Scientist: How does a binder cover a small hydrophobic patch while also accommodating the charged and polar side chains around it? That is the problem at this site on the sulfurtransferase TusA from Alphaproteobacteria.

The target sequence is: MKYAVENKEIILDTSGTECPIPVLKARKLSQNLKDGCIVKVIATDPLAEVDFKHYCEQSQYIYLDCKKEKEKFIIRYKFKKKSS

The starting minibinder, 73 residues long, is: SALDDMKAKARAFMESDDMTARSFRRLMADFRREHPRAYNREIARERRRYPEVHSLFGLEFPFFLRLLALIDQ

In silico complex, binder last:
Amino acid sequence: MKYAVENKEIILDTSGTECPIPVLKARKLSQNLKDGCIVKVIATDPLAEVDFKHYCEQSQYIYLDCKKEKEKFIIRYKFKKKSS
Amino acid sequence: SALDDMKAKARAFMESDDMTARSFRRLMADFRREHPRAYNREIARERRRYPEVHSLFGLEFPFFLRLLALIDQ
Repeated sequence: MKYAVENKEIILDTSGTECPIPVLKARKLSQNLKDGCIVKVIATDPLAEVDFKHYCEQSQYIYLDCKKEKEKFIIRYKFKKKSS
Repeated sequence: SALDDMKAKARAFMESDDMTARSFRRLMADFRREHPRAYNREIARERRRYPEVHSLFGLEFPFFLRLLALIDQ
């Protein structure tokens, strides 16, 4: 699983993948995230915005925004770790 | 049980190196074929939670996320 850190944000690039894969990659990434971190998802599938809103609602994360840059969608949300 | 089998296969899918939209759809088709009663029960549960969703894919995704949550317990 590949990701990077920039400006205290976790960057997950899902370019070239289709629904539901961007969210599933984010779900896999969550196993290594610290509570409260911001995840910045780069996506090329236009359905990713809706999928991540749903994912955040179901997971009780905080959806922040989605911006279109050039030909990509930049989705940001705040990860919340659950007690296990 | 049907649920245990679906959980094991969901775990294997997430651990694979080849997660694609096609392989996800194949996995869902396998669930429906191998465990039709359990699959339909779980999809009906998601349909009650999301009554505005009319596509099967739109319900399979939240079902799959719930399977993953059960694995983490």

Colleague: Every structure and outcome here reflects what a prediction model computes for the interface, and none is a laboratory measurement. Each variant is compared with the parent sequence, meaning the best design up to that point.

Scientist: What happens with R22K and E60D?

Colleague: Neither the binder's R22, in helix 2, nor its E60, in helix 4, has a steady contact with the target. Predicted binding is improved, and both replacements enter the parent sequence. The new residues make no steady contact either. Elsewhere, binder Y50 gains a hydrogen bond to target H54, while binder F61 loses its packing with target L24 and binder P62 its backbone hydrogen bond to target Q58. These shifts don't clearly explain the gain.

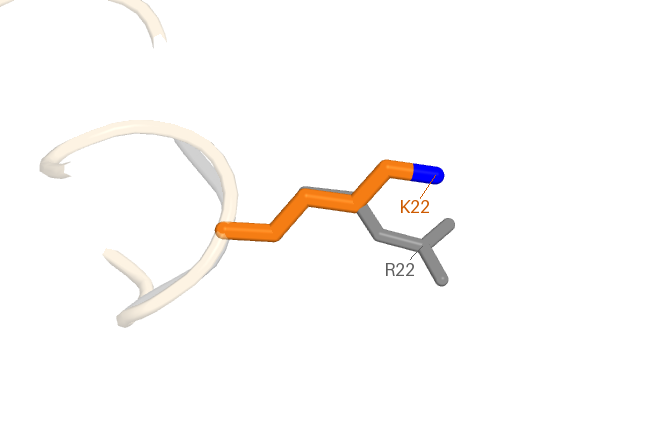
Close-up of R22K, with the old side chain gray and the new one orange; target residues are blue in close-ups, but none is near enough to appear here. The close-ups each come from a single predicted structure, whose polar contacts are dashed; a bond that most other predictions lack is treated as absent in the text.

Scientist: What about L65I, in helix 4?

Colleague: Binder L65 rests against the target's V23, Y55 and Q58. With isoleucine, predicted affinity is lower, so leucine stays. I65 keeps only Q58, and the hydrogen bond from binder Y50 to target H54 disappears. Since the two side chains are isomers, shape probably matters: branching next to the backbone may fit this spot less well.

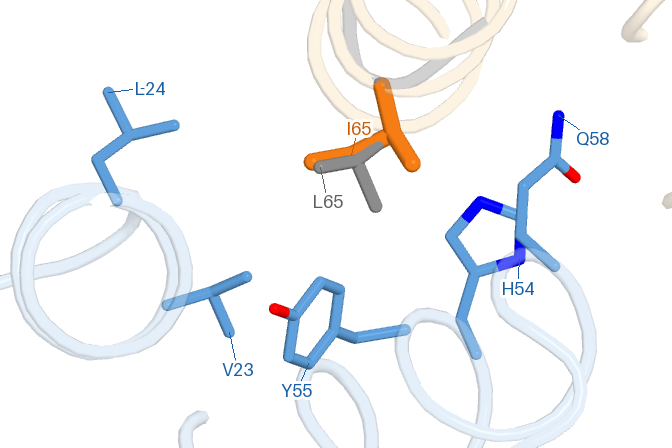
L65I beside target V23, L24, H54, Y55 and Q58.

Scientist: And T20K together with L65V?

Colleague: The binder's loop residue T20 only grazes target I21, while L65 has the same partners as before. Predicted binding is greatly reduced, and the pair is dropped. The binder cannot be placed on the target with confidence, leaving no new contacts to interpret. A short, branched valine may fill leucine's space poorly, but the lysine could also contribute.

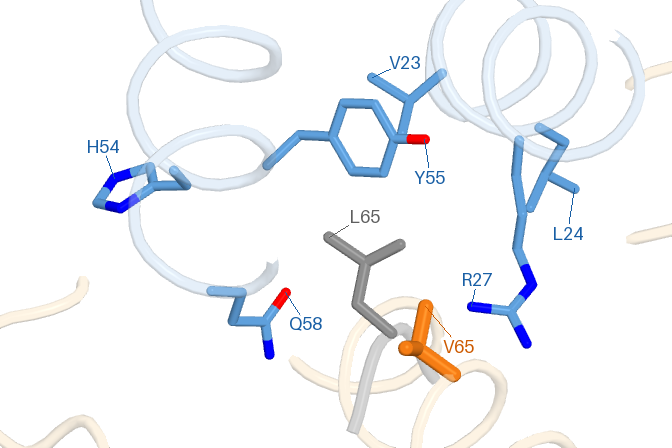
L65V with target V23, L24, R27, H54, Y55 and Q58.

Scientist: How does the variant with F13Y and A21M fare?

Colleague: Binder F13, in helix 1, brushes target L24, and binder A21, in helix 2, lightly touches target E18, C19 and I21. The pair is expected to hurt and is not kept. Y13 makes only marginal contact with target I21 and L24, while M21 lies against target E18. Methionine may gain little beside a carboxylate, though neither replacement is tested alone.

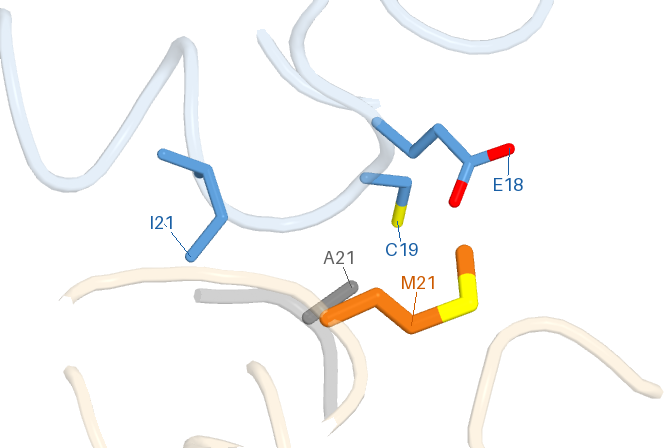
A21M near target E18, C19 and I21.

Scientist: F64Y adds just a hydroxyl. What does that do?

Colleague: Binder F64, in helix 4, sits against target L24. Predicted affinity is much lower with tyrosine, so phenylalanine remains. No reliable bound arrangement emerges. One plausible cause is that the hydroxyl lands in nonpolar surroundings, where it would give up water without finding a hydrogen-bond partner.

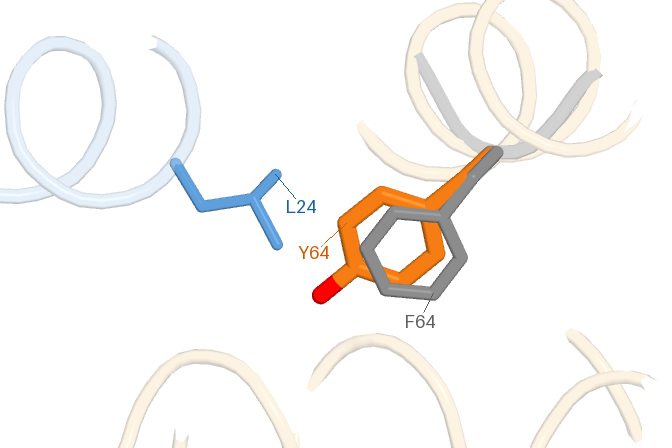
F64Y next to target L24.

Scientist: What comes of P62L with A69Q?

Colleague: Both are in the binder's helix 4, where P62 contacts target H54 and A69 just reaches target R27. Predicted binding is greatly improved, and both join the parent sequence. L62 keeps the H54 contact and adds a backbone hydrogen bond to target Q58. Q69 skims target Q58, S59 and K82, and binder Y50 loses its hydrogen bond to H54. Leucine has the backbone NH that proline lacks and may let the helix settle better, but the credit belongs to the pair.

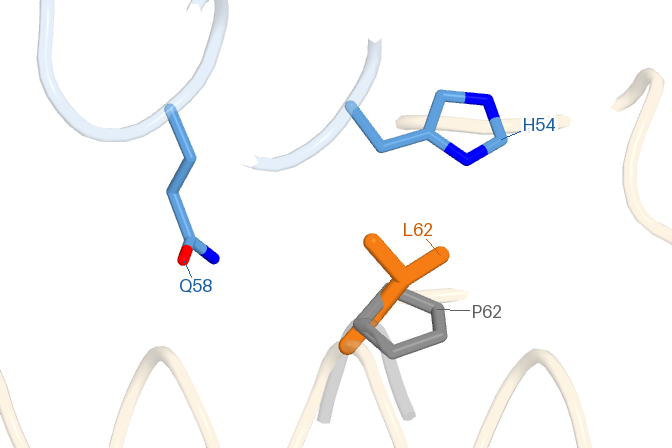
P62L with target H54 and Q58.

Scientist: And F57N, in the same helix?

Colleague: Binder F57 leans on C19 and P20 in a target loop. The replacement is expected to help, and it is carried forward. N57 has no steady target contact, and binder L62 loses its backbone hydrogen bond to target Q58, so the contacts don't account for the result. Perhaps removing the bulky ring lets neighboring side chains seat differently.

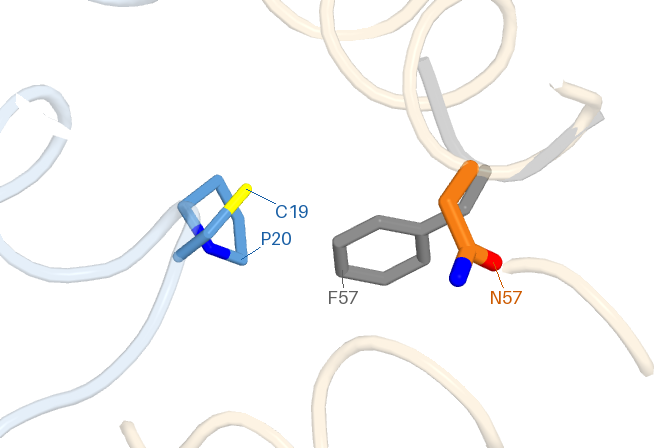
F57N beside target C19 and P20.

Scientist: Suppose K22R restores the original arginine, alongside E52H.

Colleague: Binder K22 has no lasting target contact, whereas the binder's loop residue E52 hydrogen-bonds to target H54. Predicted affinity is lower, and the parent sequence stands. Neither R22 nor H52 holds on to the target. The lost hydrogen bond is a reasonable suspect, though this variant also reverses part of an earlier favorable pair.

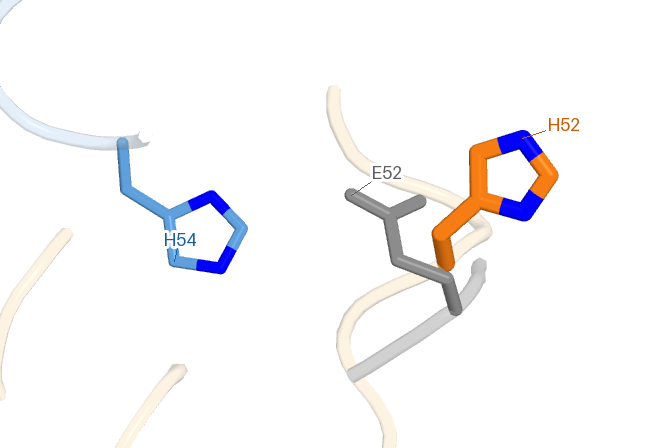
E52H with target H54.

Scientist: What about F24V and E52Q?

Colleague: Binder F24, in helix 2, spans target P20 and L24, and E52 has that bond to target H54. Predicted binding is sharply reduced, so neither replacement stays. V24 reaches only P20, and Q52 merely grazes target V50. Binder M14 loses its backbone hydrogen bond to target K28, and binder F61 leaves target V23 and D51. New contacts from binder A21, E46 and R49 to target E18, H54 and E57, respectively, don't compensate. Losing both the ring and the carboxylate may shift the whole interface.

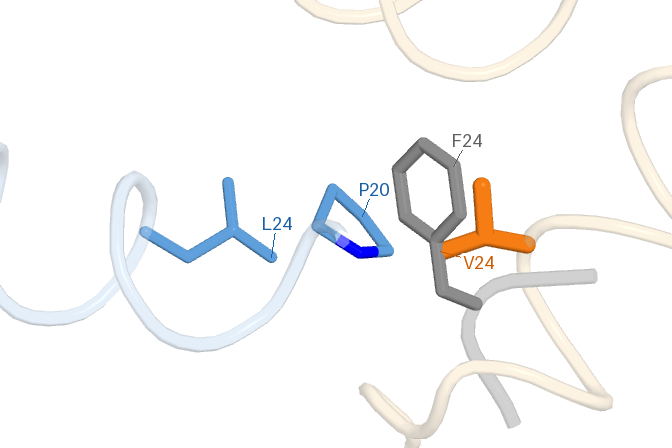
F24V with target P20 and L24.

Scientist: How do two leucines do, F24L and F61L?

Colleague: Binder F24 covers target P20 and L24, while binder F61, in helix 4, meets target P20, V23 and D51. This pair is expected to hurt, and both rings are retained. L61 keeps the same partners, but the binder's new L24 touches only P20. Binder E52 loses its bond to target H54, and binder L65 and Q69 lose interactions with target Q58, although contacts form with target E18 and E57. Leucine may preserve the hydrophobic character while covering too little surface.

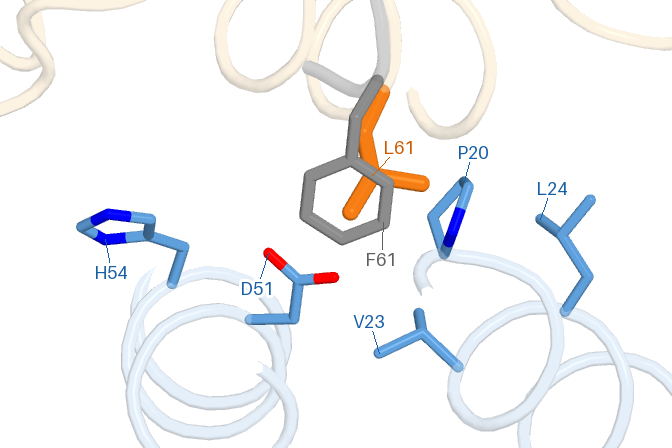
F61L among target P20, V23, L24, D51 and H54.

Scientist: And two asparagines, F61N and R66N?

Colleague: F61 lies on target P20, V23 and D51, and binder R66, also in helix 4, has slight contact with target Q58. Predicted affinity is far lower, and the variant is set aside. N61 retains only P20, N66 still hardly touches Q58, and binder Q69 loses its packing and hydrogen bond there. The likelier cause is a small polar side chain where a ring covered nonpolar surface, though R66N may share responsibility.

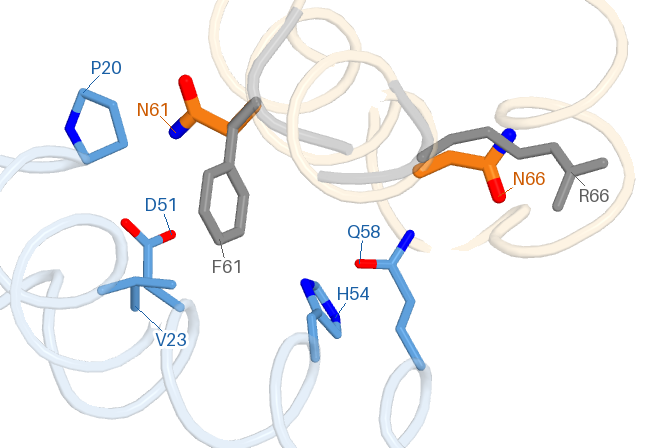
F61N and R66N with target P20, V23, D51, H54 and Q58.

Scientist: What follows from E52N with D72M?

Colleague: Binder E52 bonds to target H54, and binder D72, in helix 4, forms a salt bridge with target R27. Predicted binding is reduced, so both acids stay. N52 has no steady contact, M72 rests against R27 without pairing its charge, and binder Q69 again loses its hold on target Q58. Packing alone probably doesn't make up for these polar interactions.

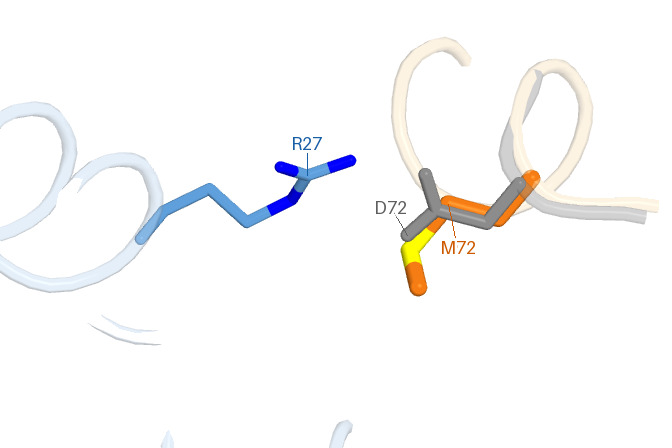
D72M beside target R27.

Scientist: What about E46I and L56V?

Colleague: Binder E46, in helix 3, brushes target Q58, and binder L56, in helix 4, has no consistent target partner. Predicted binding is essentially unchanged, and the parent sequence is kept. Neither new residue engages the target steadily. Binder M19 gains packing with target L24 and binder R49 a salt bridge with target E57, without a clear benefit. The replaced positions seem peripheral.

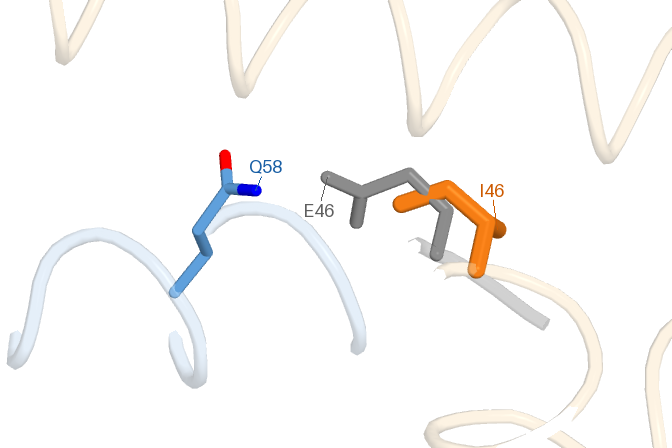
E46I near target Q58.

Scientist: F61K and L68D introduce charges. How do they fare?

Colleague: Binder F61 covers target P20, V23 and D51. Binder L68, in helix 4, lies along target R27 and makes a backbone hydrogen bond to it. The pair is expected to hurt a great deal and is discarded. Both new residues do form salt bridges, K61 with D51 and D68 with R27. But K61 misses V23, the backbone bond goes, and binder L65 trades target Q58 for target L24. Stripping water from charges beside a hydrophobic patch may cost more than the bridges repay.

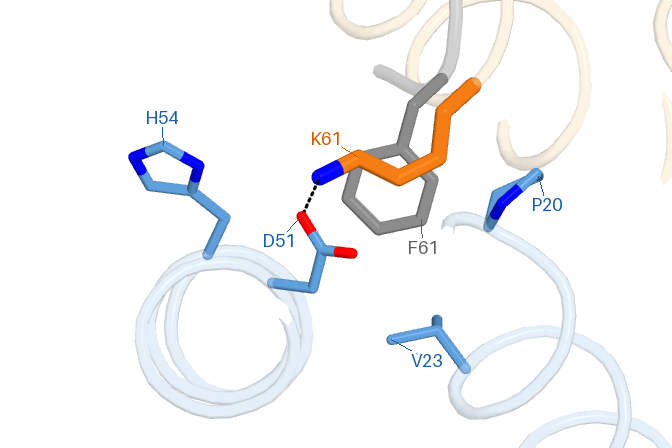
F61K with target P20, V23, D51 and H54.

Scientist: And L65V in this parent sequence, paired with E15T?

Colleague: Binder E15, in helix 1, grazes target K28, and L65 now contacts target Y55 and Q58. Predicted affinity is lower, so neither is adopted. Both new residues keep those partners, and the binder even gains contacts with target Q58 and S59, which leaves the decline unexplained by contacts. Still, every variant with isoleucine or valine at binder position 65 falls behind, consistent with their shape and weaker helix-forming tendency.

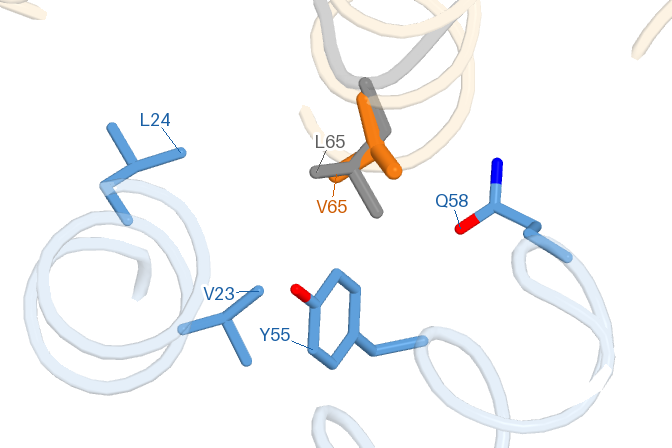
L65V beside target V23, L24, Y55 and Q58.

Scientist: What does L62N do?

Colleague: Binder L62 sits against target H54. Predicted binding is strongly reduced, and leucine is retained. N62 only skims target H54 and Q58, and binder E52 loses its hydrogen bond to H54. This single replacement suggests that nonpolar packing against the histidine ring matters, perhaps also by positioning it for that bond.

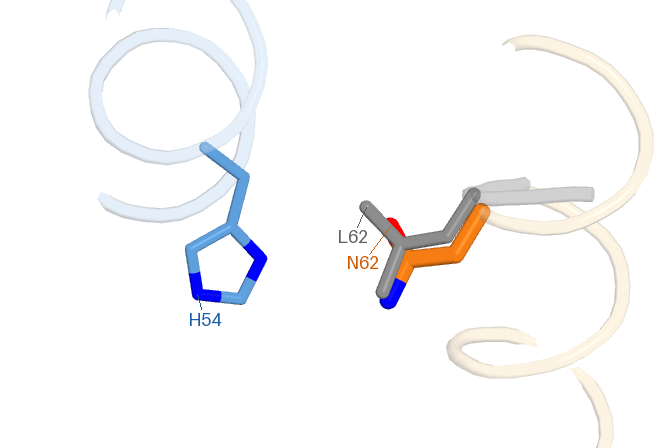
L62N next to target H54.

Scientist: Which design comes out best overall?

Colleague: The one carrying R22K, F57N, E60D, P62L and A69Q. Its predicted affinity is much higher than the starting design's, and its interface is modelled with confidence.

Its sequence is: SALDDMKAKARAFMESDDMTAKSFRRLMADFRREHPRAYNREIARERRRYPEVHSLNGLDFLFFLRLLQLIDQ

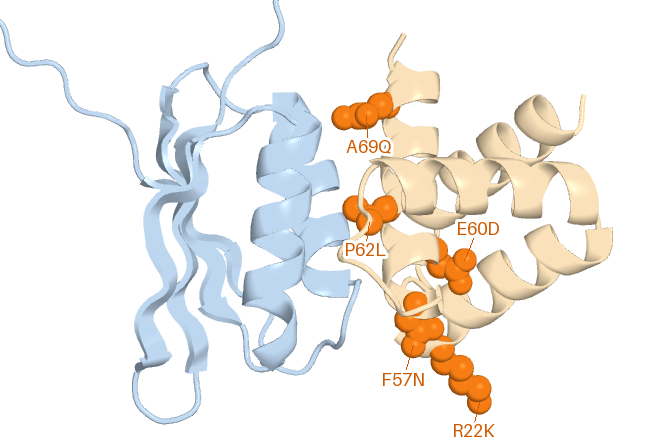
The whole final complex, with the target pale blue, the binder pale orange and the side chains that differ from the start as orange spheres.

Scientist: So what does this target want from a binder?

Colleague: The predictions favor a hydrophobic center, with binder phenylalanines at 24, 61 and 64 covering target P20, V23 and L24. They favor leucine at binder position 62 against target H54, and at 65 against target Y55 and Q58. Binder L68 lies along target R27, and binder M14 and M19, never varied, extend the contact over target L24, K25, R27 and K28.

Around that center, the favored design has polar partners: binder E52 for target H54, binder Q69 for target Q58, and binder D72 for target R27. Binder position 57 does better with asparagine than phenylalanine, so not every hydrophobic contact is worth keeping.

The predictions argue against a tyrosine at binder position 64, asparagine at 62, and branching next to the backbone at 65. With less certainty, because those replacements come in pairs, they also disfavor shrinking the rings at 24 and 61, removing the acids at 52 and 72, and putting charges at 61 and 68, even where a salt bridge can form.